# A nanobody against sporulation protein YabP

## The starting design

The starting design was a 114-residue nanobody, modelled against a largely β-stranded face of the bacterial sporulation protein YabP.

Target: MEEKVRVKRPHRLNMEDRKRIDFTGITDVVSFDPVKVVLESDYGHITIKGEGLHVNRLSVEKGELDLDGRVDSVCYSEAGMKNKQDSFMSRLLR

Starting binder: QVQLVESGGGLVQVGGSLRLSCVVSGSVSSRPILGWYRQAPGKRREMVADILDTGGTSYAGSVKGRFTISRDNAKKTSYLQMNNVKPEDTGVYYCRLVNERNYWGQGTQVTVSS

This is the structural model for those sequences.
Amino acid sequence: MEEKVRVKRPHRLNMEDRKRIDFTGITDVVSFDPVKVVLESDYGHITIKGEGLHVNRLSVEKGELDLDGRVDSVCYSEAGMKNKQDSFMSRLLR
Amino acid sequence: QVQLVESGGGLVQVGGSLRLSCVVSGSVSSRPILGWYRQAPGKRREMVADILDTGGTSYAGSVKGRFTISRDNAKKTSYLQMNNVKPEDTGVYYCRLVNERNYWGQGTQVTVSS
């Protein structure tokens, strides 16, 4: 049996003038529309709210994403940490 | 070399329907976002709809409930189903592909007549 130790992918956010955010460490794009973008990272879901939001660049291999538009908020949450495969971690305490 | 070719544009009556297609050719990295934008004369190009490789979709508020984006990954094609069209939907519709770069088609004209 050979199970890899999962190392959290480093995550960075760089925002310029509330008009652009460059992300690293993005593992998936959950949903997006011009007023709300939801991303996944190893540090939780990231919800970006604003106006005119759109993705300018996406590299799934590198986990990089550039978002343009007026940014009103950026919020992290743990609510999207369900790894549906197997919610077993939380239930497995036994 | 990535190329995007739109088709399906034309004249449509207010309240009618039209379906646009965009065929992607060339080498494309996996998991691109496909989308549709539009531009009316004298206005900036605006987002209409985007779709993820996983099927998740996003729409501009002005088209929600009327337009539907879909994709067929085997055919490397995205579709924009436009229902209940309005005069303000008139413009040139561009297909977009986003990965490490942004790729655009040459556009297809949609004209909504009353």

All structures and changes in binding were computed, not measured. Numbering runs sequentially along each chain, without an antibody scheme.

In CDR1, Arg31 formed a salt bridge with target Asp28, and Ile33 lay against target Phe32, Val55 and Leu58. In CDR2, Asp50, Leu52 and Ser58 gathered around target Phe32, while CDR3 followed the target strand from Val55 to Ser59. Each trial made one or two swaps in the current lead, initially this design.

## CDR3 and CDR2 along the target strands

Trial 1. The Asn99Thr form of the binder was predicted to grip the target about as tightly as the start. Both residues made a backbone-to-backbone hydrogen bond with target Leu58, a link that does not directly involve the side chain. The swap was not kept.

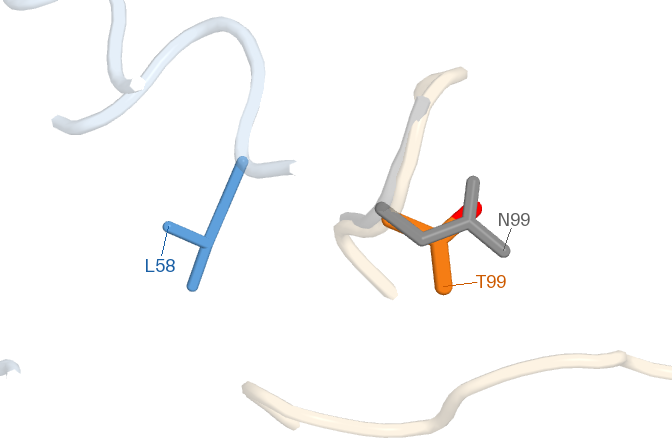
Asn99Thr beside target Leu58, with the old side chain gray, the new one orange and the target blue. Here and below, any dashes link polar atoms that lie close in one sampled model; the discussion ignores those that don't recur across predictions.

Trial 2. Introducing Asn102Ile left predicted affinity about the same. This CDR3 asparagine had hydrogen-bonded to the backbone of target Asn56, whereas isoleucine rested against that residue. Packing apparently made up for the polar contact, and the current lead stood.

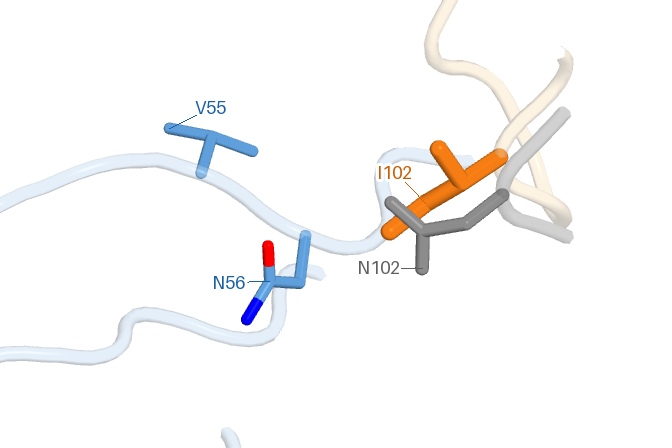
Asn102Ile with target Val55 and Asn56.

Trial 3. Note on Tyr59Leu with Arg96Gly: the pair weakened computed affinity and was dropped. Binder Tyr59 had only grazed target Asp33 and Pro34, while Arg96 had hydrogen-bonded to target Asn56 and the Val55 backbone. The variant could not be placed reliably. Losing arginine's reach seemed the likelier cause, but the swaps were not separated.

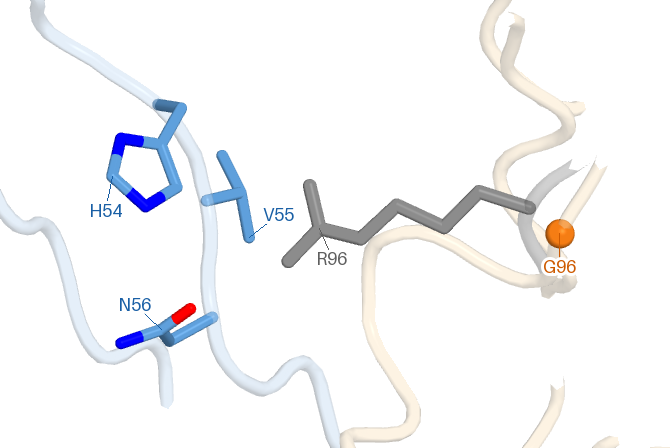
Arg96Gly overlaid on the earlier pose, with target His54, Val55 and Asn56.

Trial 4. The Leu52Phe, Glu100Gly form was predicted to hold the target less tightly and was set aside. Binder Leu52 had nestled against target Val29 and Phe32, and Glu100 had hydrogen-bonded to target Ser59 and the Leu58 backbone. No dependable binding arrangement emerged. The larger ring may have crowded CDR2, or glycine may have loosened CDR3.

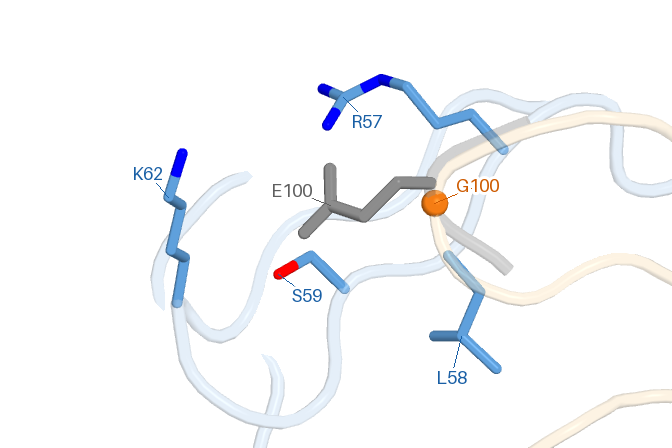
Glu100Gly overlaid on the earlier pose, with target Arg57, Leu58, Ser59 and Lys62.

Trial 5. Introducing Thr57Phe and Ser58Trp lowered modelled affinity, and neither was kept. Binder Thr57 had only brushed target Phe32, but Ser58 had sat against target Phe32 and Asp33, hydrogen-bonding to their backbone. With adjacent aromatic side chains in this part of CDR2, the binder's placement became uncertain.

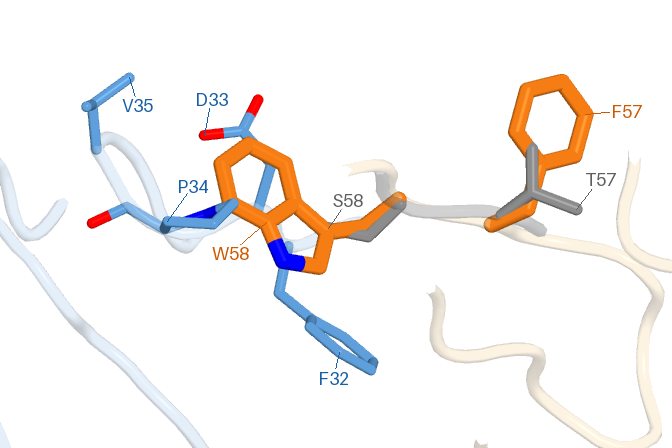
Ser58Trp and Thr57Phe overlaid on the earlier pose, with target Phe32, Asp33, Pro34 and Val35.

Trial 6. Note on Ser58Trp alone: it weakened predicted affinity and was discarded. The model again found no convincing fit, so tryptophan was enough to do harm. Serine can tuck close to the target backbone, where an indole ring probably had no room.

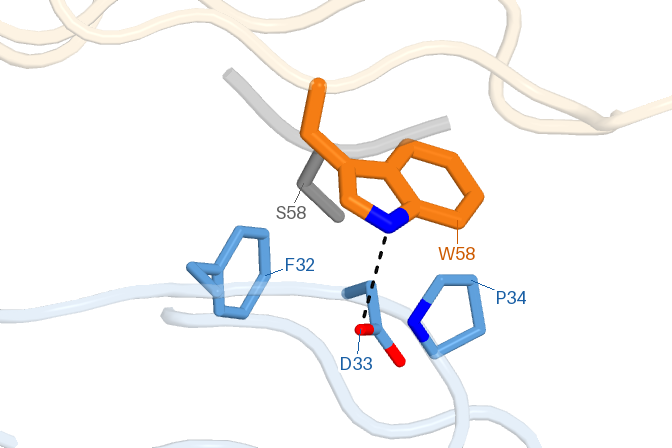
Ser58Trp with target Phe32, Asp33 and Pro34.

## CDR1 and the neighbouring loops

Trial 7. The Arg31Ile, Thr57Ala form was predicted to grip more tightly and became the current lead. Binder Arg31 had paired with target Asp28 and touched Val60; Ile31 made no lasting contact. Ala57, like the threonine before it, only skimmed target Phe32. However, binder Pro32 now packed against target Leu58 and Val60. That nonpolar contact may have outweighed the lost salt bridge, though neither swap could be credited alone.

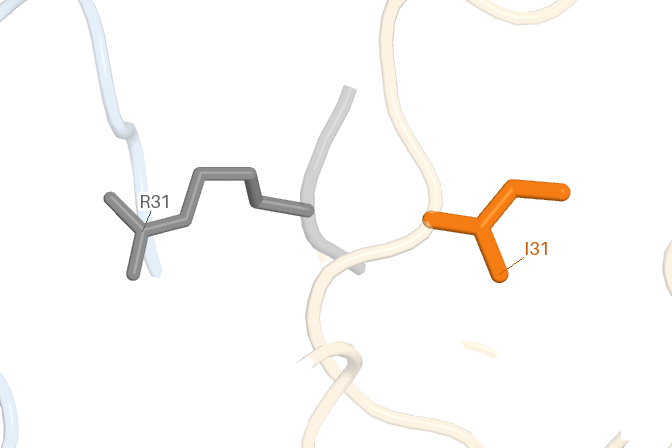
Arg31Ile with the old binder overlaid on the new pose, and no target residue near enough to draw.

Trial 8. Introducing Asp50Glu kept expected affinity roughly level. Both acids lay against target Phe32, and the extra methylene found no new partner in this setting. The current lead retained Asp50.

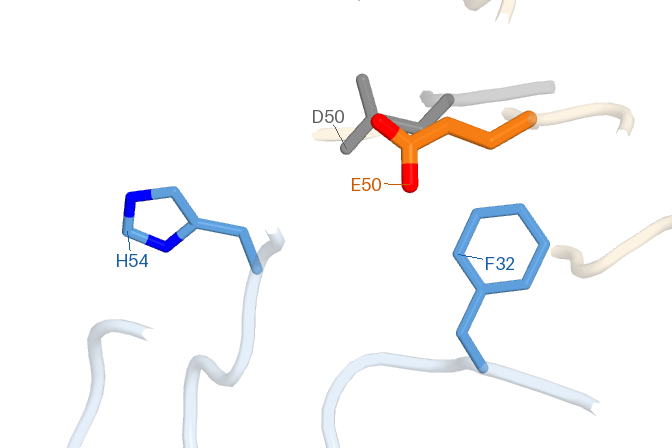
Asp50Glu with target Phe32 and His54.

Trial 9. Note on Pro32Phe: it sharply weakened predicted affinity and was rejected. Proline's fit against target Leu58 and Val60 gave way to an unresolved pose. Phenylalanine is also nonpolar, so proline's compact shape or its restraint on the CDR1 backbone probably mattered.

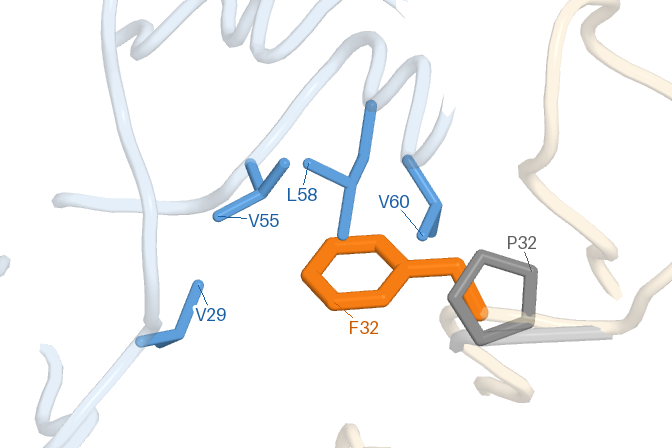
Pro32Phe overlaid on the earlier pose, with target Val29, Val55, Leu58 and Val60.

Trial 10. The Pro32His, Asp50Tyr form was computed to bind less tightly and was not kept. Histidine put a polar ring where proline had met target Leu58 and Val60, while tyrosine added bulk beside target Phe32. Either could have accounted for the variant's poorly defined placement.

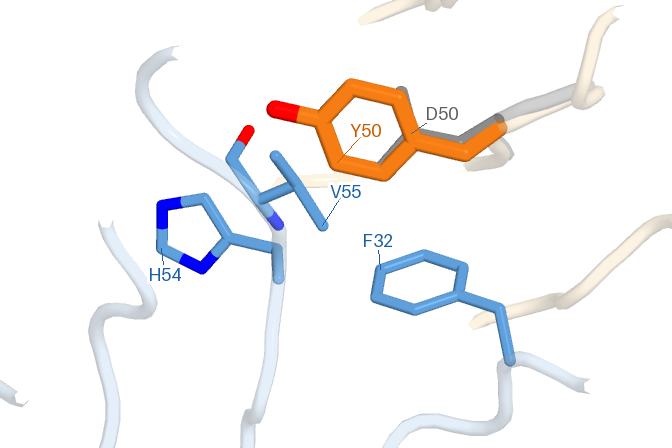
Asp50Tyr overlaid on the earlier pose, with target Phe32, His54 and Val55.

Trial 11. Introducing Pro32Asp and Asn99Gly greatly lowered predicted affinity, and both were dropped. No trustworthy pose remained. A carboxylate would be costly to bury against target Leu58 and Val60. Glycine could in principle keep Asn99's backbone bond to target Leu58, but may have made CDR3 too flexible.

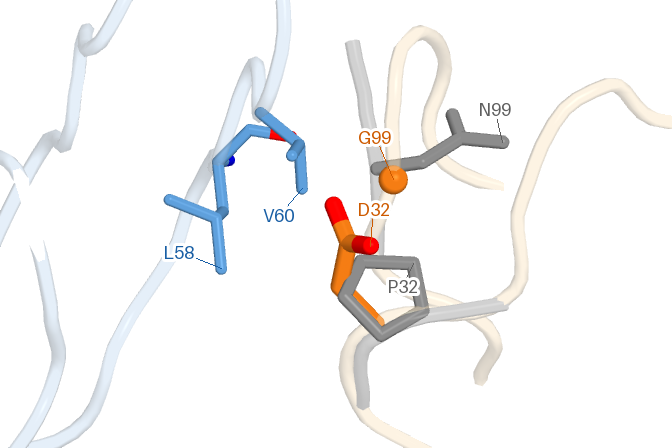
Pro32Asp and Asn99Gly overlaid on the earlier pose, with target Leu58 and Val60.

Trial 12. Note on Arg96Ser: computed affinity fell steeply, so arginine stayed. In the current lead it had hydrogen-bonded to target Asn56, and without it the binder's position was uncertain. Serine, like glycine earlier, was probably too short to replace it, whether in reaching the target or in supporting CDR3.

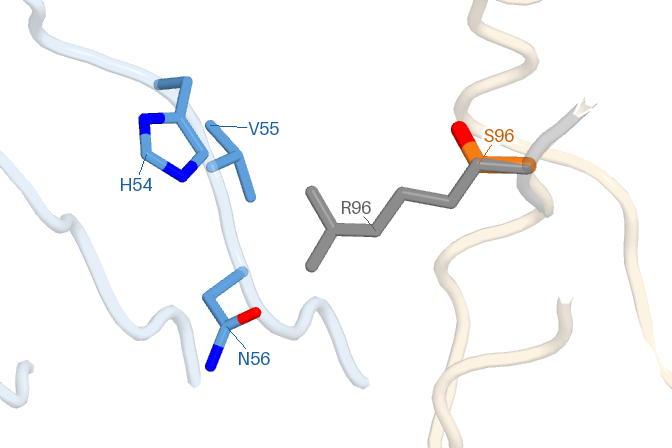
Arg96Ser overlaid on the earlier pose, with target His54, Val55 and Asn56.

## CDR2 around target Phe32

Trial 13. The Gly56Val form was predicted to grip the target more tightly and became the current lead. Glycine had made no consistent contact, whereas valine leaned on target Phe32. Its small branched side chain likely covered more of the aromatic ring without crowding the neighbouring binder residues.

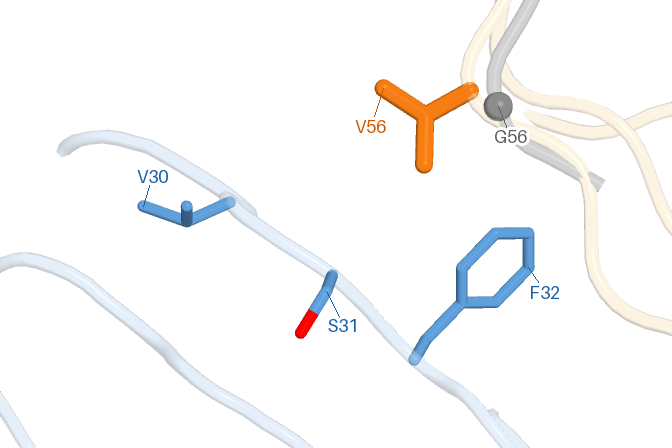
Gly56Val with target Val30, Ser31 and Phe32.

Trial 14. Introducing Ile51Thr lowered modelled affinity, and the swap was dropped. Isoleucine's marginal contact with target Phe32 disappeared, while binder Arg96 regained its hydrogen bond to the target Val55 backbone. These contacts did not explain the decline; isoleucine may have supported CDR2 from within.

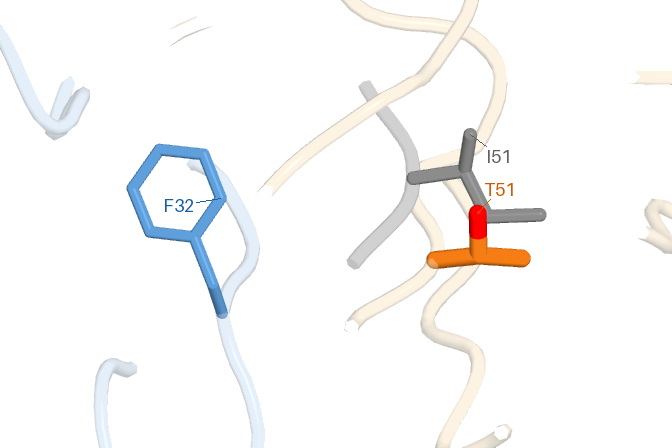
Ile51Thr with target Phe32.

Trial 15. Note on Leu52Tyr: it severely weakened predicted affinity and was rejected. Leucine had fitted against target Val29 and Phe32, but the tyrosine variant could not be seated with confidence. Together with the earlier pair containing Leu52Phe, this suggested a site too tight for an aromatic ring.

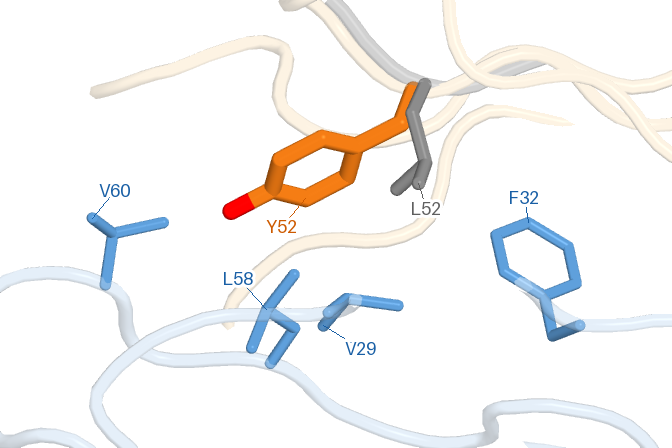
Leu52Tyr overlaid on the earlier pose, with target Val29, Phe32, Leu58 and Val60.

## Across the target's Phe32 and His54 strands

Trial 16. The Asp50Glu, Val98Ile form was predicted to grip far more tightly and became the current lead. Glu50 stayed against target Phe32 and gained a hydrogen bond to target His54, as did the binder's framework Tyr37. Ile98 kept valine's packing against target Asn56 and Arg57 but not Val55, and binder Arg96 lost its bond to target Asn56. Asp50Glu had been neutral in an earlier lead, so its longer reach may have paid off only alongside Ile98 or Val56. Val98Ile was never tried alone.

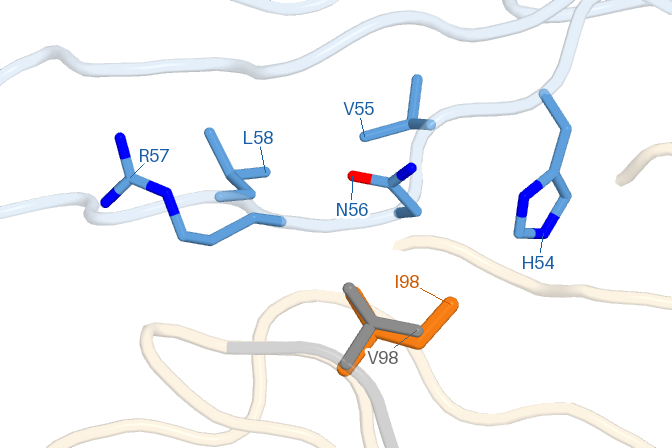
Val98Ile with target His54, Val55, Asn56, Arg57 and Leu58.

Trial 17. Introducing Glu50Asp and Glu100Asp lowered expected affinity, so both glutamates stayed. Binder positions 50 and 37 lost their hydrogen bonds to target His54. Asp100 kept the contacts with target Ser59, escaped the like charge of target Glu61 and formed a salt bridge with target Arg57, while binder Arg96 bonded to target Asn56 again. The links to His54 seemed worth more than these gains, although the pairing left that unproven.

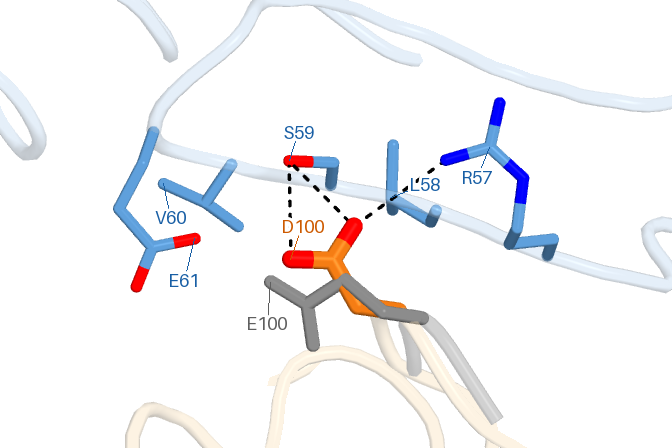
Glu100Asp with target Arg57, Leu58, Ser59, Val60 and Glu61.

Trial 18. Note on Leu52Tyr with Val56Asn: predicted affinity dropped sharply, and neither was kept. Both original side chains had covered target Phe32, with leucine also meeting target Val29, and the variant had no reliable pose. Tyrosine alone had already been very damaging, so the cost of a polar residue at binder position 56 remained unknown.

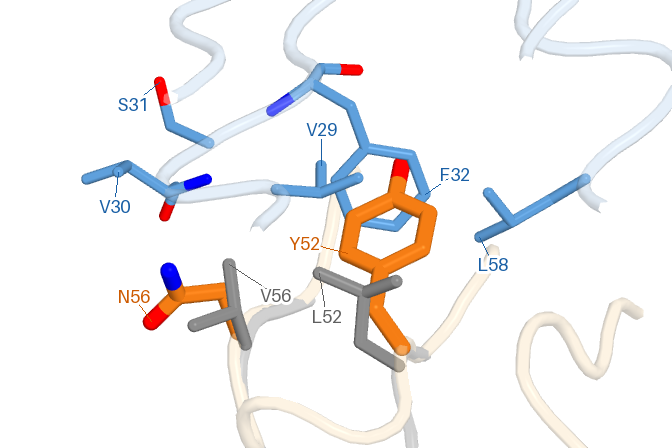
Leu52Tyr and Val56Asn overlaid on the earlier pose, with target Val29, Val30, Ser31, Phe32 and Leu58.

## The whole interface

The best design came from trial 16 and carried Arg31Ile, Asp50Glu, Gly56Val, Thr57Ala and Val98Ile. It was predicted to bind far better than the start, with a confidently modelled interface.

Final binder: QVQLVESGGGLVQVGGSLRLSCVVSGSVSSIPILGWYRQAPGKRREMVAEILDTGVASYAGSVKGRFTISRDNAKKTSYLQMNNVKPEDTGVYYCRLINERNYWGQGTQVTVSS

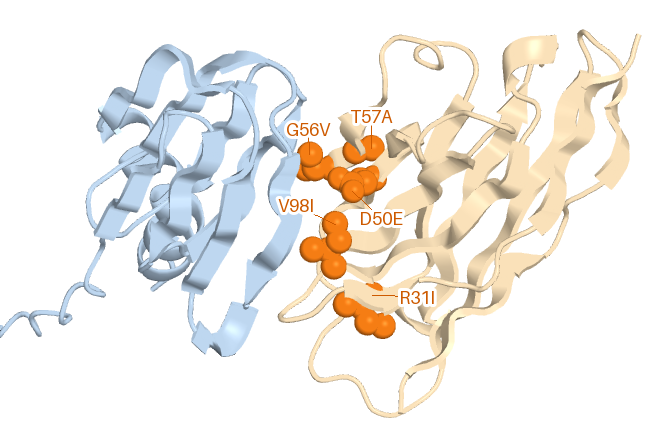
The final complex, with the target pale blue, the binder pale orange and side chains that differ from the start as orange spheres.

The predictions favored compact nonpolar side chains over YabP's hydrophobic patch: binder Pro32 on target Leu58 and Val60, Ile33 on target Val55 and Leu58, and Leu52 and Val56 around target Phe32. Nearby, they favored a small hydrogen-bonding residue at binder position 58 and, in the company of Ile98, a glutamate at 50 long enough to join Tyr37 at target His54.

CDR3 held the target strand through Ile98's packing, Asn99's backbone bond to target Leu58 and Glu100's bond to target Ser59. Binder positions 99 and 102 tolerated threonine and isoleucine respectively. Arg96 and Ile51 appeared worth keeping, although neither was a main contact in the final model.

The predictions disfavored aromatic bulk at binder positions 32, 52 and 58, a shortened side chain at 96, and every variant that replaced Pro32. Pairs that put glycine into CDR3 also fared poorly. Overall, they favored close fit and well-placed hydrogen bonds over keeping or adding a salt bridge.